# Side-chain swaps in a nanobody against a Helicobacter YwqK family antitoxin

The target was the toxin-antitoxin system YwqK family antitoxin from Helicobacter sp. MIT 11-5569.

Target sequence: MMRVKFIYCLGIISVMAGCSSHIEEAKTMESYDNKQVEIPCKISKYGIEKEYHSNGKLKAEIGYNAKHQRHGATKVYYENGNLESLFCYQNGEPQGGKRYYESGALRMEVEFSNDNTKSFQKYYYENGNLKMERPLTKDGNKSWVINGILKEYNENGELKTATQYIMGEKQVK

Starting nanobody, numbered sequentially: QVQLVETGGGLVQPGGSLRLSCTASGFAFSHYDTTWYRQAPGKQRELVAVIEAFGIGTNYTDSVRGRFTISRDNTKNMVYLQMNSLKPEDTAVYYCNVSYRNSWGQGTQVTVSS

Predicted complex (target, then binder):
Amino acid sequence: MMRVKFIYCLGIISVMAGCSSHIEEAKTMESYDNKQVEIPCKISKYGIEKEYHSNGKLKAEIGYNAKHQRHGATKVYYENGNLESLFCYQNGEPQGGKRYYESGALRMEVEFSNDNTKSFQKYYYENGNLKMERPLTKDGNKSWVINGILKEYNENGELKTATQYIMGEKQVK
Amino acid sequence: QVQLVETGGGLVQPGGSLRLSCTASGFAFSHYDTTWYRQAPGKQRELVAVIEAFGIGTNYTDSVRGRFTISRDNTKNMVYLQMNSLKPEDTAVYYCNVSYRNSWGQGTQVTVSS
């Protein structure tokens, strides 16, 4: 279920995802394309705060822990009732999430490593084509910076740019 | 080190509009609450607007609510402040900042001349 944990091996990881994941459970792939497949969230036992649009429909459900830090699921909805975003938090720290266009199409997803030192974002055009892939890491000052290859695509799915970053610094071609 | 760069300031007449931009090379604004502050001559720096990490919410100081809009384009790694219906009282240097970094650029001057 959880999509990707990379266990790096030189020969295997060079162009593909990981040597093999320690599948905490990762068999296949009832994938996130399945509407039942969501980024796992613990249900907060300390409460959920709700917000509403001016038309009275649910706008947000925000889970908190006992210290009133975001914890568990945070869900946001468009006025039409469609899910705008689902993010998972643990004690104030984001664990991952997805955002959607008003049409319901996937707009963005972000994943975090188990130790919250690495993150990976994918953005999509509304037609479903990949728009951008952005790898991130925390630097020595705990700022999230781009580290790895930032890829950008045209709306028709063609790779437009692939730019190497090292710890937030763009590399000259 | 993250270097935040604010642009888009200038001289405008009362009632005019400006759009400020904030960017930083290699830094991912999407992962942080990002705040615009301003400081008028002889005054303390004050919060103007905030946009939360991953875009869940925004908030504004009362004097700009309804006139200013904070937004972001994560694919361009940009945070914006759209300022409409500008008043002489909005004259200040405007700064962008991330939630737990105390790193400030030189800011961008906004002058609303009556």

All structures and outcomes here were computed predictions about the binding interface, not measurements.

## H to F at position 31, G to I at position 57

This double mutant had enhanced predicted binding and became the template. In CDR1, F31 gave up histidine's hydrogen bond to target S119 and its contact with Q121, but still packed against target F112, S119, L136 and W144, a largely greasy patch suited to phenylalanine. In CDR2, I57 reached target I62 and V76, where glycine had made no steady contact. Either swap could have driven the gain.

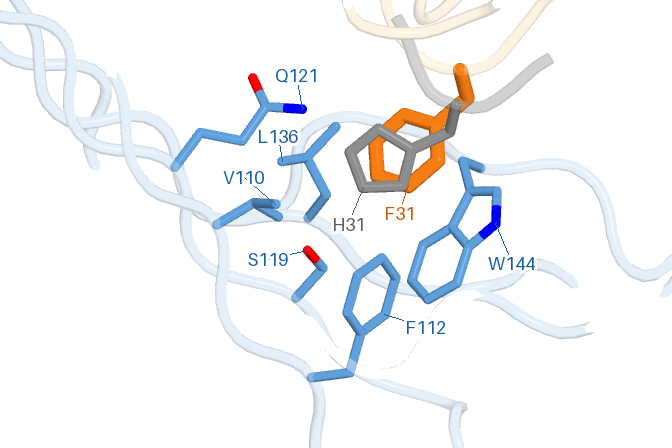
H to F at position 31 near target F112, L136 and W144, with the old side chain gray, the new one orange and target residues blue. The close-ups each come from a single predicted structure, whose polar contacts are dashed; some don't hold up in repeat predictions, and the text doesn't count them.

## F to M at position 54, G to H at 55, I to V at 57

These CDR2 swaps were predicted to be strongly unfavorable for binding. M54 stayed against target F87 and V110, trading M108 for F112, and H55 hydrogen-bonded to target R70. Both positions lost their backbone hydrogen bonds to target R99, and the shorter V57 only grazed target I62 and V76. Those losses may have outweighed the additions.

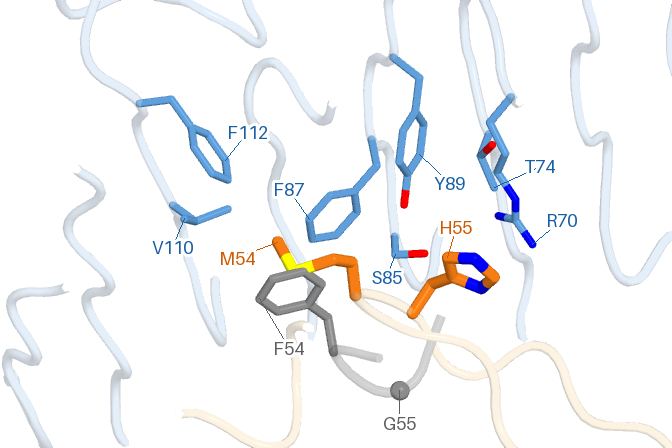
F to M at position 54 and G to H at 55, near target R70, F87 and V110.

## G to D at position 55, I to V at 56, T to D at 58

This candidate was expected to bind far less tightly than the template. D55 replaced glycine's backbone hydrogen bond to target R99 with a salt bridge, V56 kept the packing on target F87, and position 58 remained peripheral. The pose shifted and binder A28 left target W144, but the contacts did not explain so large a drop.

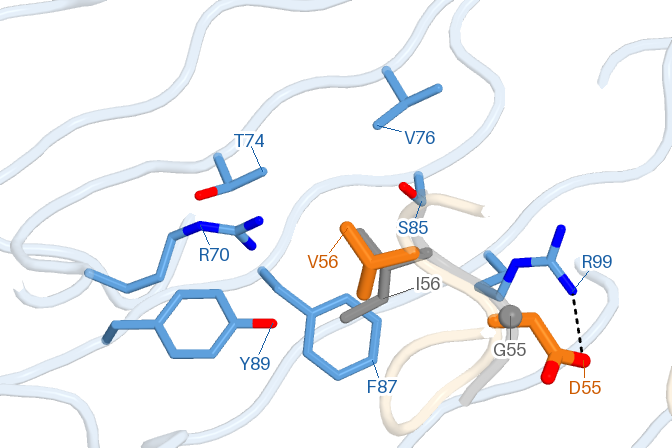
G to D at position 55 and I to V at 56, near target F87 and R99.

## I to Q at position 56, Y to I at 100, R to N at 101

Predicted binding was diminished in this triple mutant. Q56 added target V76 and S85 to the existing F87 contact. In CDR3, I100 largely lost tyrosine's packing on target S143, and N101 lost arginine's faint contact with target N141. The thinner CDR3 contact may have mattered, as may the loss of binder G55's hydrogen bond to target R99.

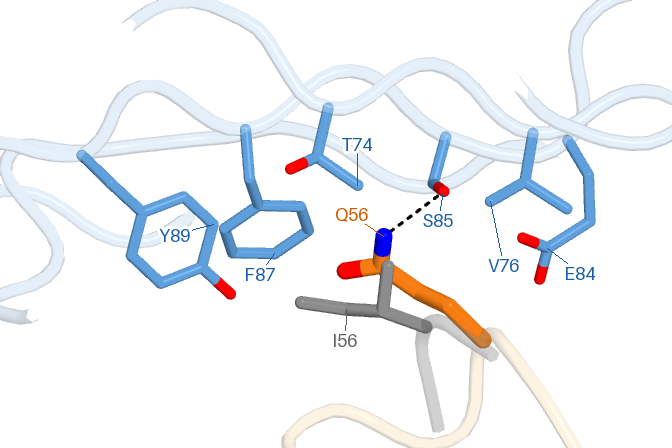
I to Q at position 56, near target V76, S85 and F87.

## F to L at position 31, E to R at 52, G to S at 55

The combination was unfavorable for modelled binding. L31 kept target F112 and W144 but lost S119 and L136, and S55 lost the hydrogen bond to target R99. In CDR2, E52 had formed a salt bridge with target R70. R52 paired with target E51 instead, but put a positive charge near R70, where repulsion was plausible.

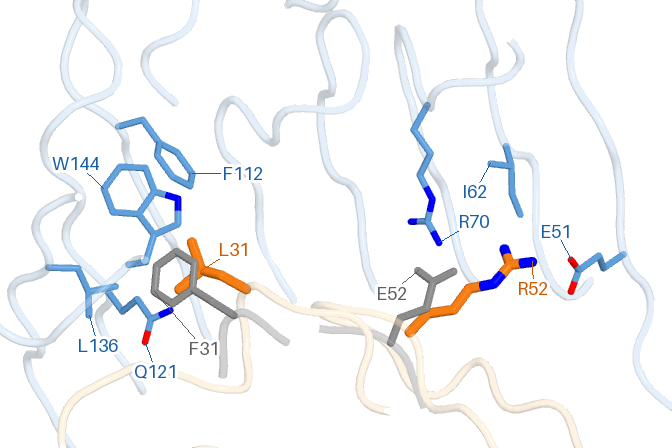
F to L at position 31 and E to R at 52, near target E51, R70, F112 and W144.

## F to I at position 31, R to K at 101

The variant was predicted to bind much more weakly than the template. K101, unlike arginine, hydrogen-bonded to the backbone of target N141. I31 retained target F112, L136 and W144 but lost S119. As with leucine, a smaller aliphatic side chain probably filled this site less well than a flat ring, though neither was tested alone.

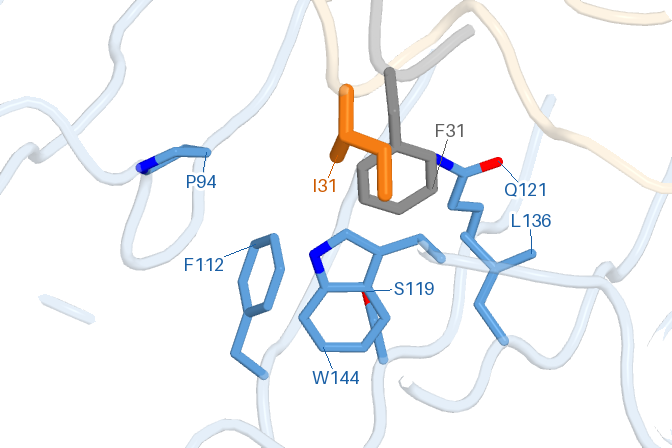
F to I at position 31, near target F112, S119, L136 and W144.

## S to F at position 30, F to L at 31

Predicted binding fell sharply for this mutant, and no reliable pose emerged. The swaps removed the S30 hydroxyl that had hydrogen-bonded to target Q121, along with the ring at 31. Since L31 had docked before, crowding by F30 was a reasonable guess.

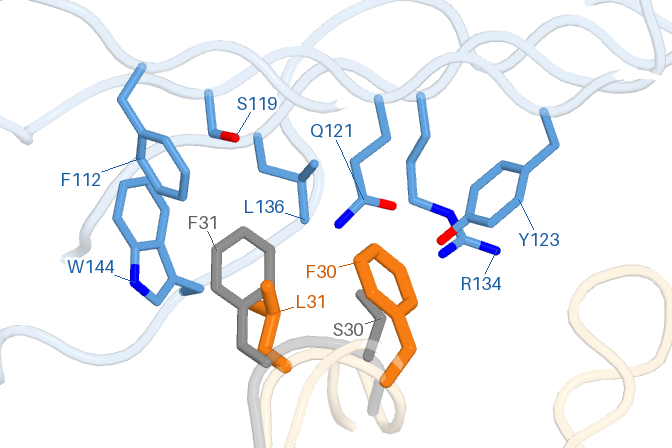
S to F at position 30 and F to L at 31, laid onto the template's pose near target F112, Q121 and W144.

## I to P at position 56, R to S at 101

This pair was computed to be unfavorable for binding. P56 left target F87 for V76, E84 and R99, while S101 made no steady contact. Nearby, binder F54 gained target P94 and F112 but lost M108 and its hydrogen bond to R99. The rearranged CDR2 may have fitted less well overall.

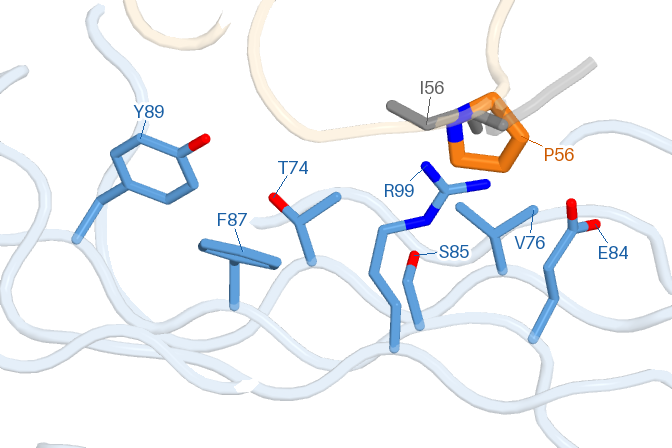
I to P at position 56, near target V76, E84, F87 and R99.

## F to Y at position 27, A to S at 28

This candidate was expected to bind far more weakly than the template and could not be placed with confidence. Each swap added a hydroxyl to CDR1, where F27 had made no steady contact and A28 had rested on target W144. Without a trustworthy pose, the cause stayed unclear.

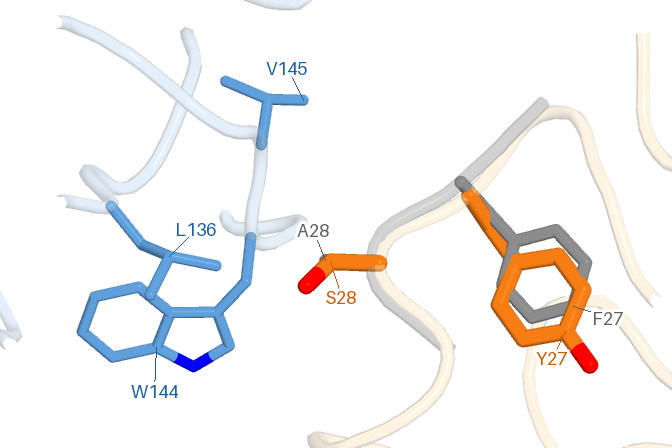
F to Y at position 27 and A to S at 28, laid onto the template's pose near target L136, W144 and V145.

## A to S at position 28, G to N at 55

The mutant's modelled binding was diminished. S28 left target W144 and hydrogen-bonded to Q121 and R134. N55 packed on target V76 but lost glycine's hydrogen bond to R99. An amide against a greasy residue, with no polar partner on the target, may have been a poor trade.

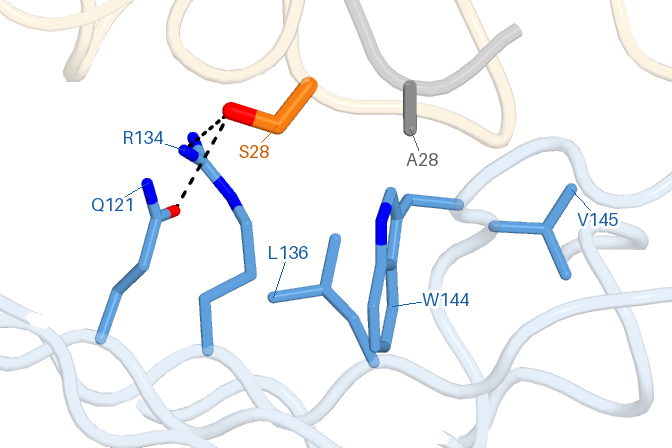
A to S at position 28, near target Q121, R134 and W144.

## E to D at position 52, G to N at 55, I to P at 56

Together these swaps were favorable for predicted binding, and the candidate became the template. The shorter D52 kept the salt bridge to target R70, and P56 again traded target F87 for V76, E84 and R99. This time N55 hydrogen-bonded to target S85 and Y89 in place of glycine's bond to R99.

N55 and P56 had each appeared in a losing candidate. Proline's rigid backbone may have helped aim the amide at its partners, although D52 could also have contributed.

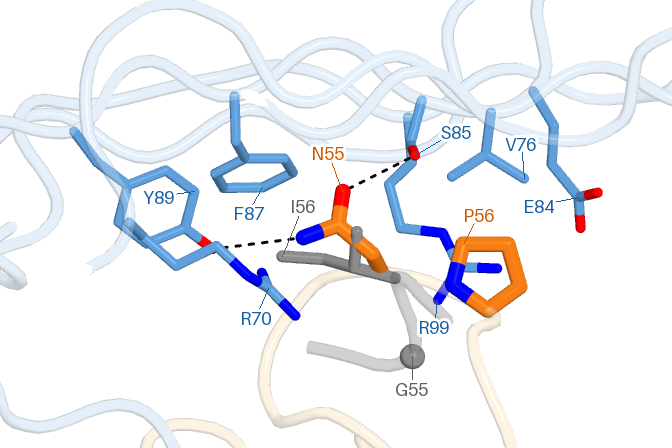
G to N at position 55 and I to P at 56, near target V76, S85, Y89 and R99.

## A to S at position 28, S to L at 30, R to S at 101

The variant was expected to bind about as well as the template, which was retained. L30 replaced serine's hydrogen bond to target Q121 with packing on M108 and Q121. S28 picked up a bond to Q121, losing its packing on target W144 but keeping the backbone bond there. S101 dropped arginine's hydrogen bond to target S143. Gains and losses apparently balanced.

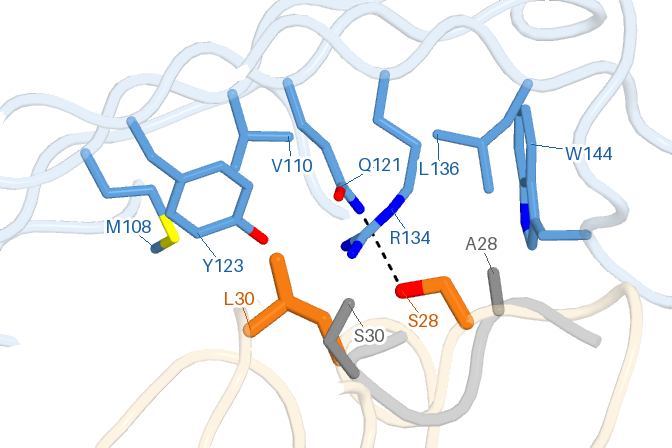
A to S at position 28 and S to L at 30, near target M108, Q121 and W144.

## F to Y at position 27, R to S at 101

This mutant showed enhanced predicted binding and became the template. F27 had only brushed target W144, whereas Y27 packed on target R134, L136 and I146 and made a backbone hydrogen bond to W144. In the shifted pose, binder G26 and A28 lost their backbone bonds, while binder Y32 gained hydrogen bonds to target K142 and W144.

S101 again gave up the bond to target S143, making Y27 the likelier contributor. Its earlier poor showing, alongside S28 and a different CDR2, suggested that it depended on context.

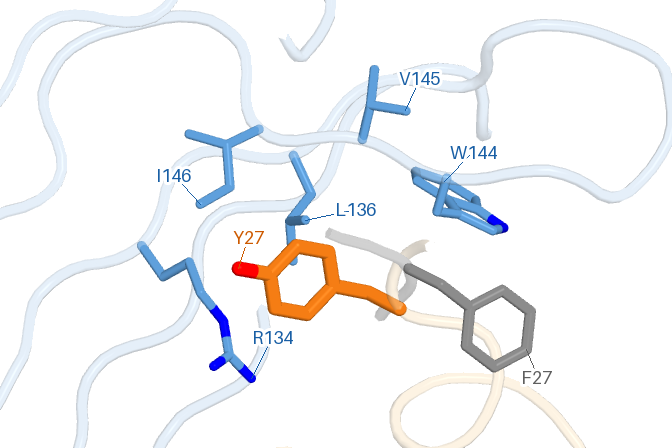
F to Y at position 27, near target R134, L136, W144 and I146.

## S to A at position 30, N to Q at 55

The pair was predicted to be very unfavorable for binding. A30 lacked the hydroxyl that by now hydrogen-bonded to target R134. The longer Q55 kept the bond to target S85 but exchanged Y89 for the T74 backbone. Binder Y27 and Y32 also lost their hydrogen bonds to target W144, so either loop could have been responsible.

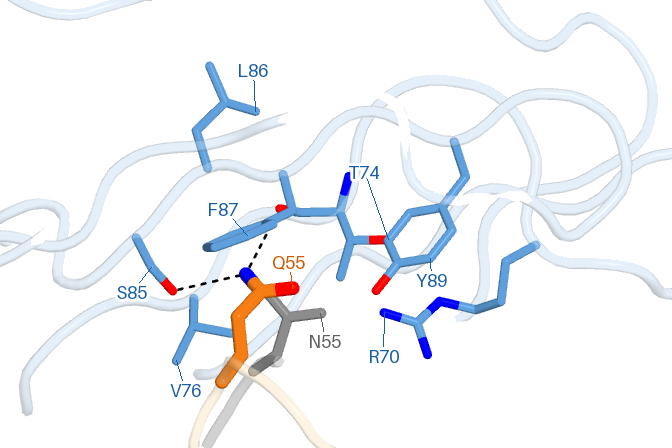
N to Q at position 55, near target T74, S85 and Y89.

## P to I at position 56, I to S at 57

This candidate was expected to bind far less tightly than the template, with no dependable pose. The swaps removed the proline lying against target V76, E84 and R99, and put a small polar residue where I57 had covered target I62 and V76. Lost rigidity, lost hydrophobic packing or both were plausible causes.

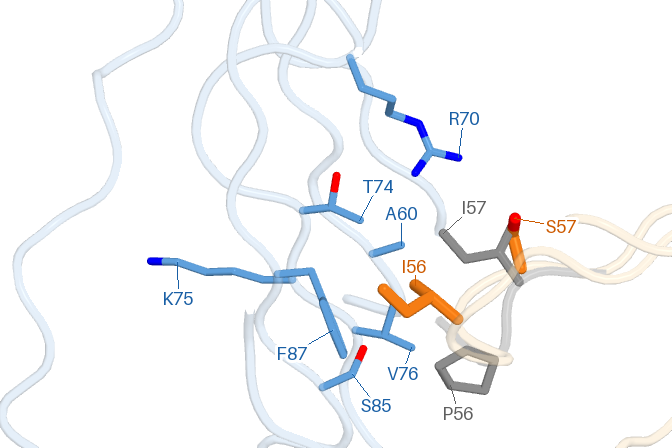
P to I at position 56 and I to S at 57, laid onto the template's pose near target T74, V76 and F87.

## What the target wants from a binder

The best design carried Y27, F31, D52, N55, P56, I57 and S101. It was predicted to bind far better than the start, with a confidently modelled interface.

Final sequence: QVQLVETGGGLVQPGGSLRLSCTASGYAFSFYDTTWYRQAPGKQRELVAVIDAFNPITNYTDSVRGRFTISRDNTKNMVYLQMNSLKPEDTAVYYCNVSYSNSWGQGTQVTVSS

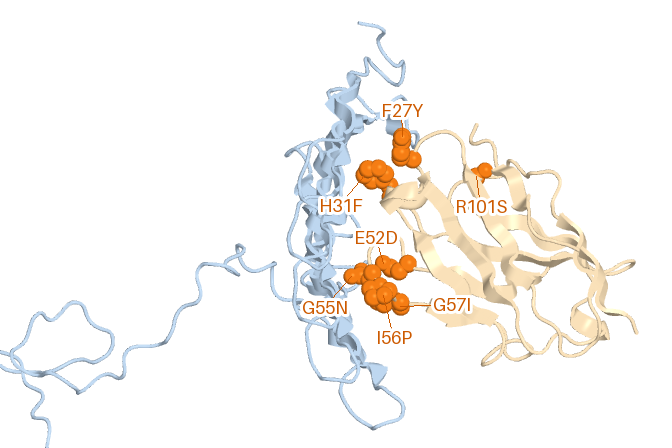
The final complex, with the target pale blue, the binder pale orange and side chains that differ from the start as orange spheres.

In CDR1, the predictions favored aromatic rings around target L136 and W144: Y27, F31 and the unchanged Y32. Serine at 30 supplied a hydrogen bond to target R134.

In CDR2, they favored an acid at 52 facing target R70, phenylalanine at 54 on target F87, P94, V110 and F112, and isoleucine at 57 on target I62 and V76. Asparagine at 55, bonding to target S85 and Y89, did best with proline at 56. Framework N74 and T75, never varied, packed on target Y123, while CDR3 added little beyond Y100 on target K142.

The predictions argued against aliphatic replacements at 31, a bulky ring at 30, a positive charge at 52 and smaller side chains at 57. Every swap was tested in combination, so these preferences remained inferences that could depend on neighboring residues.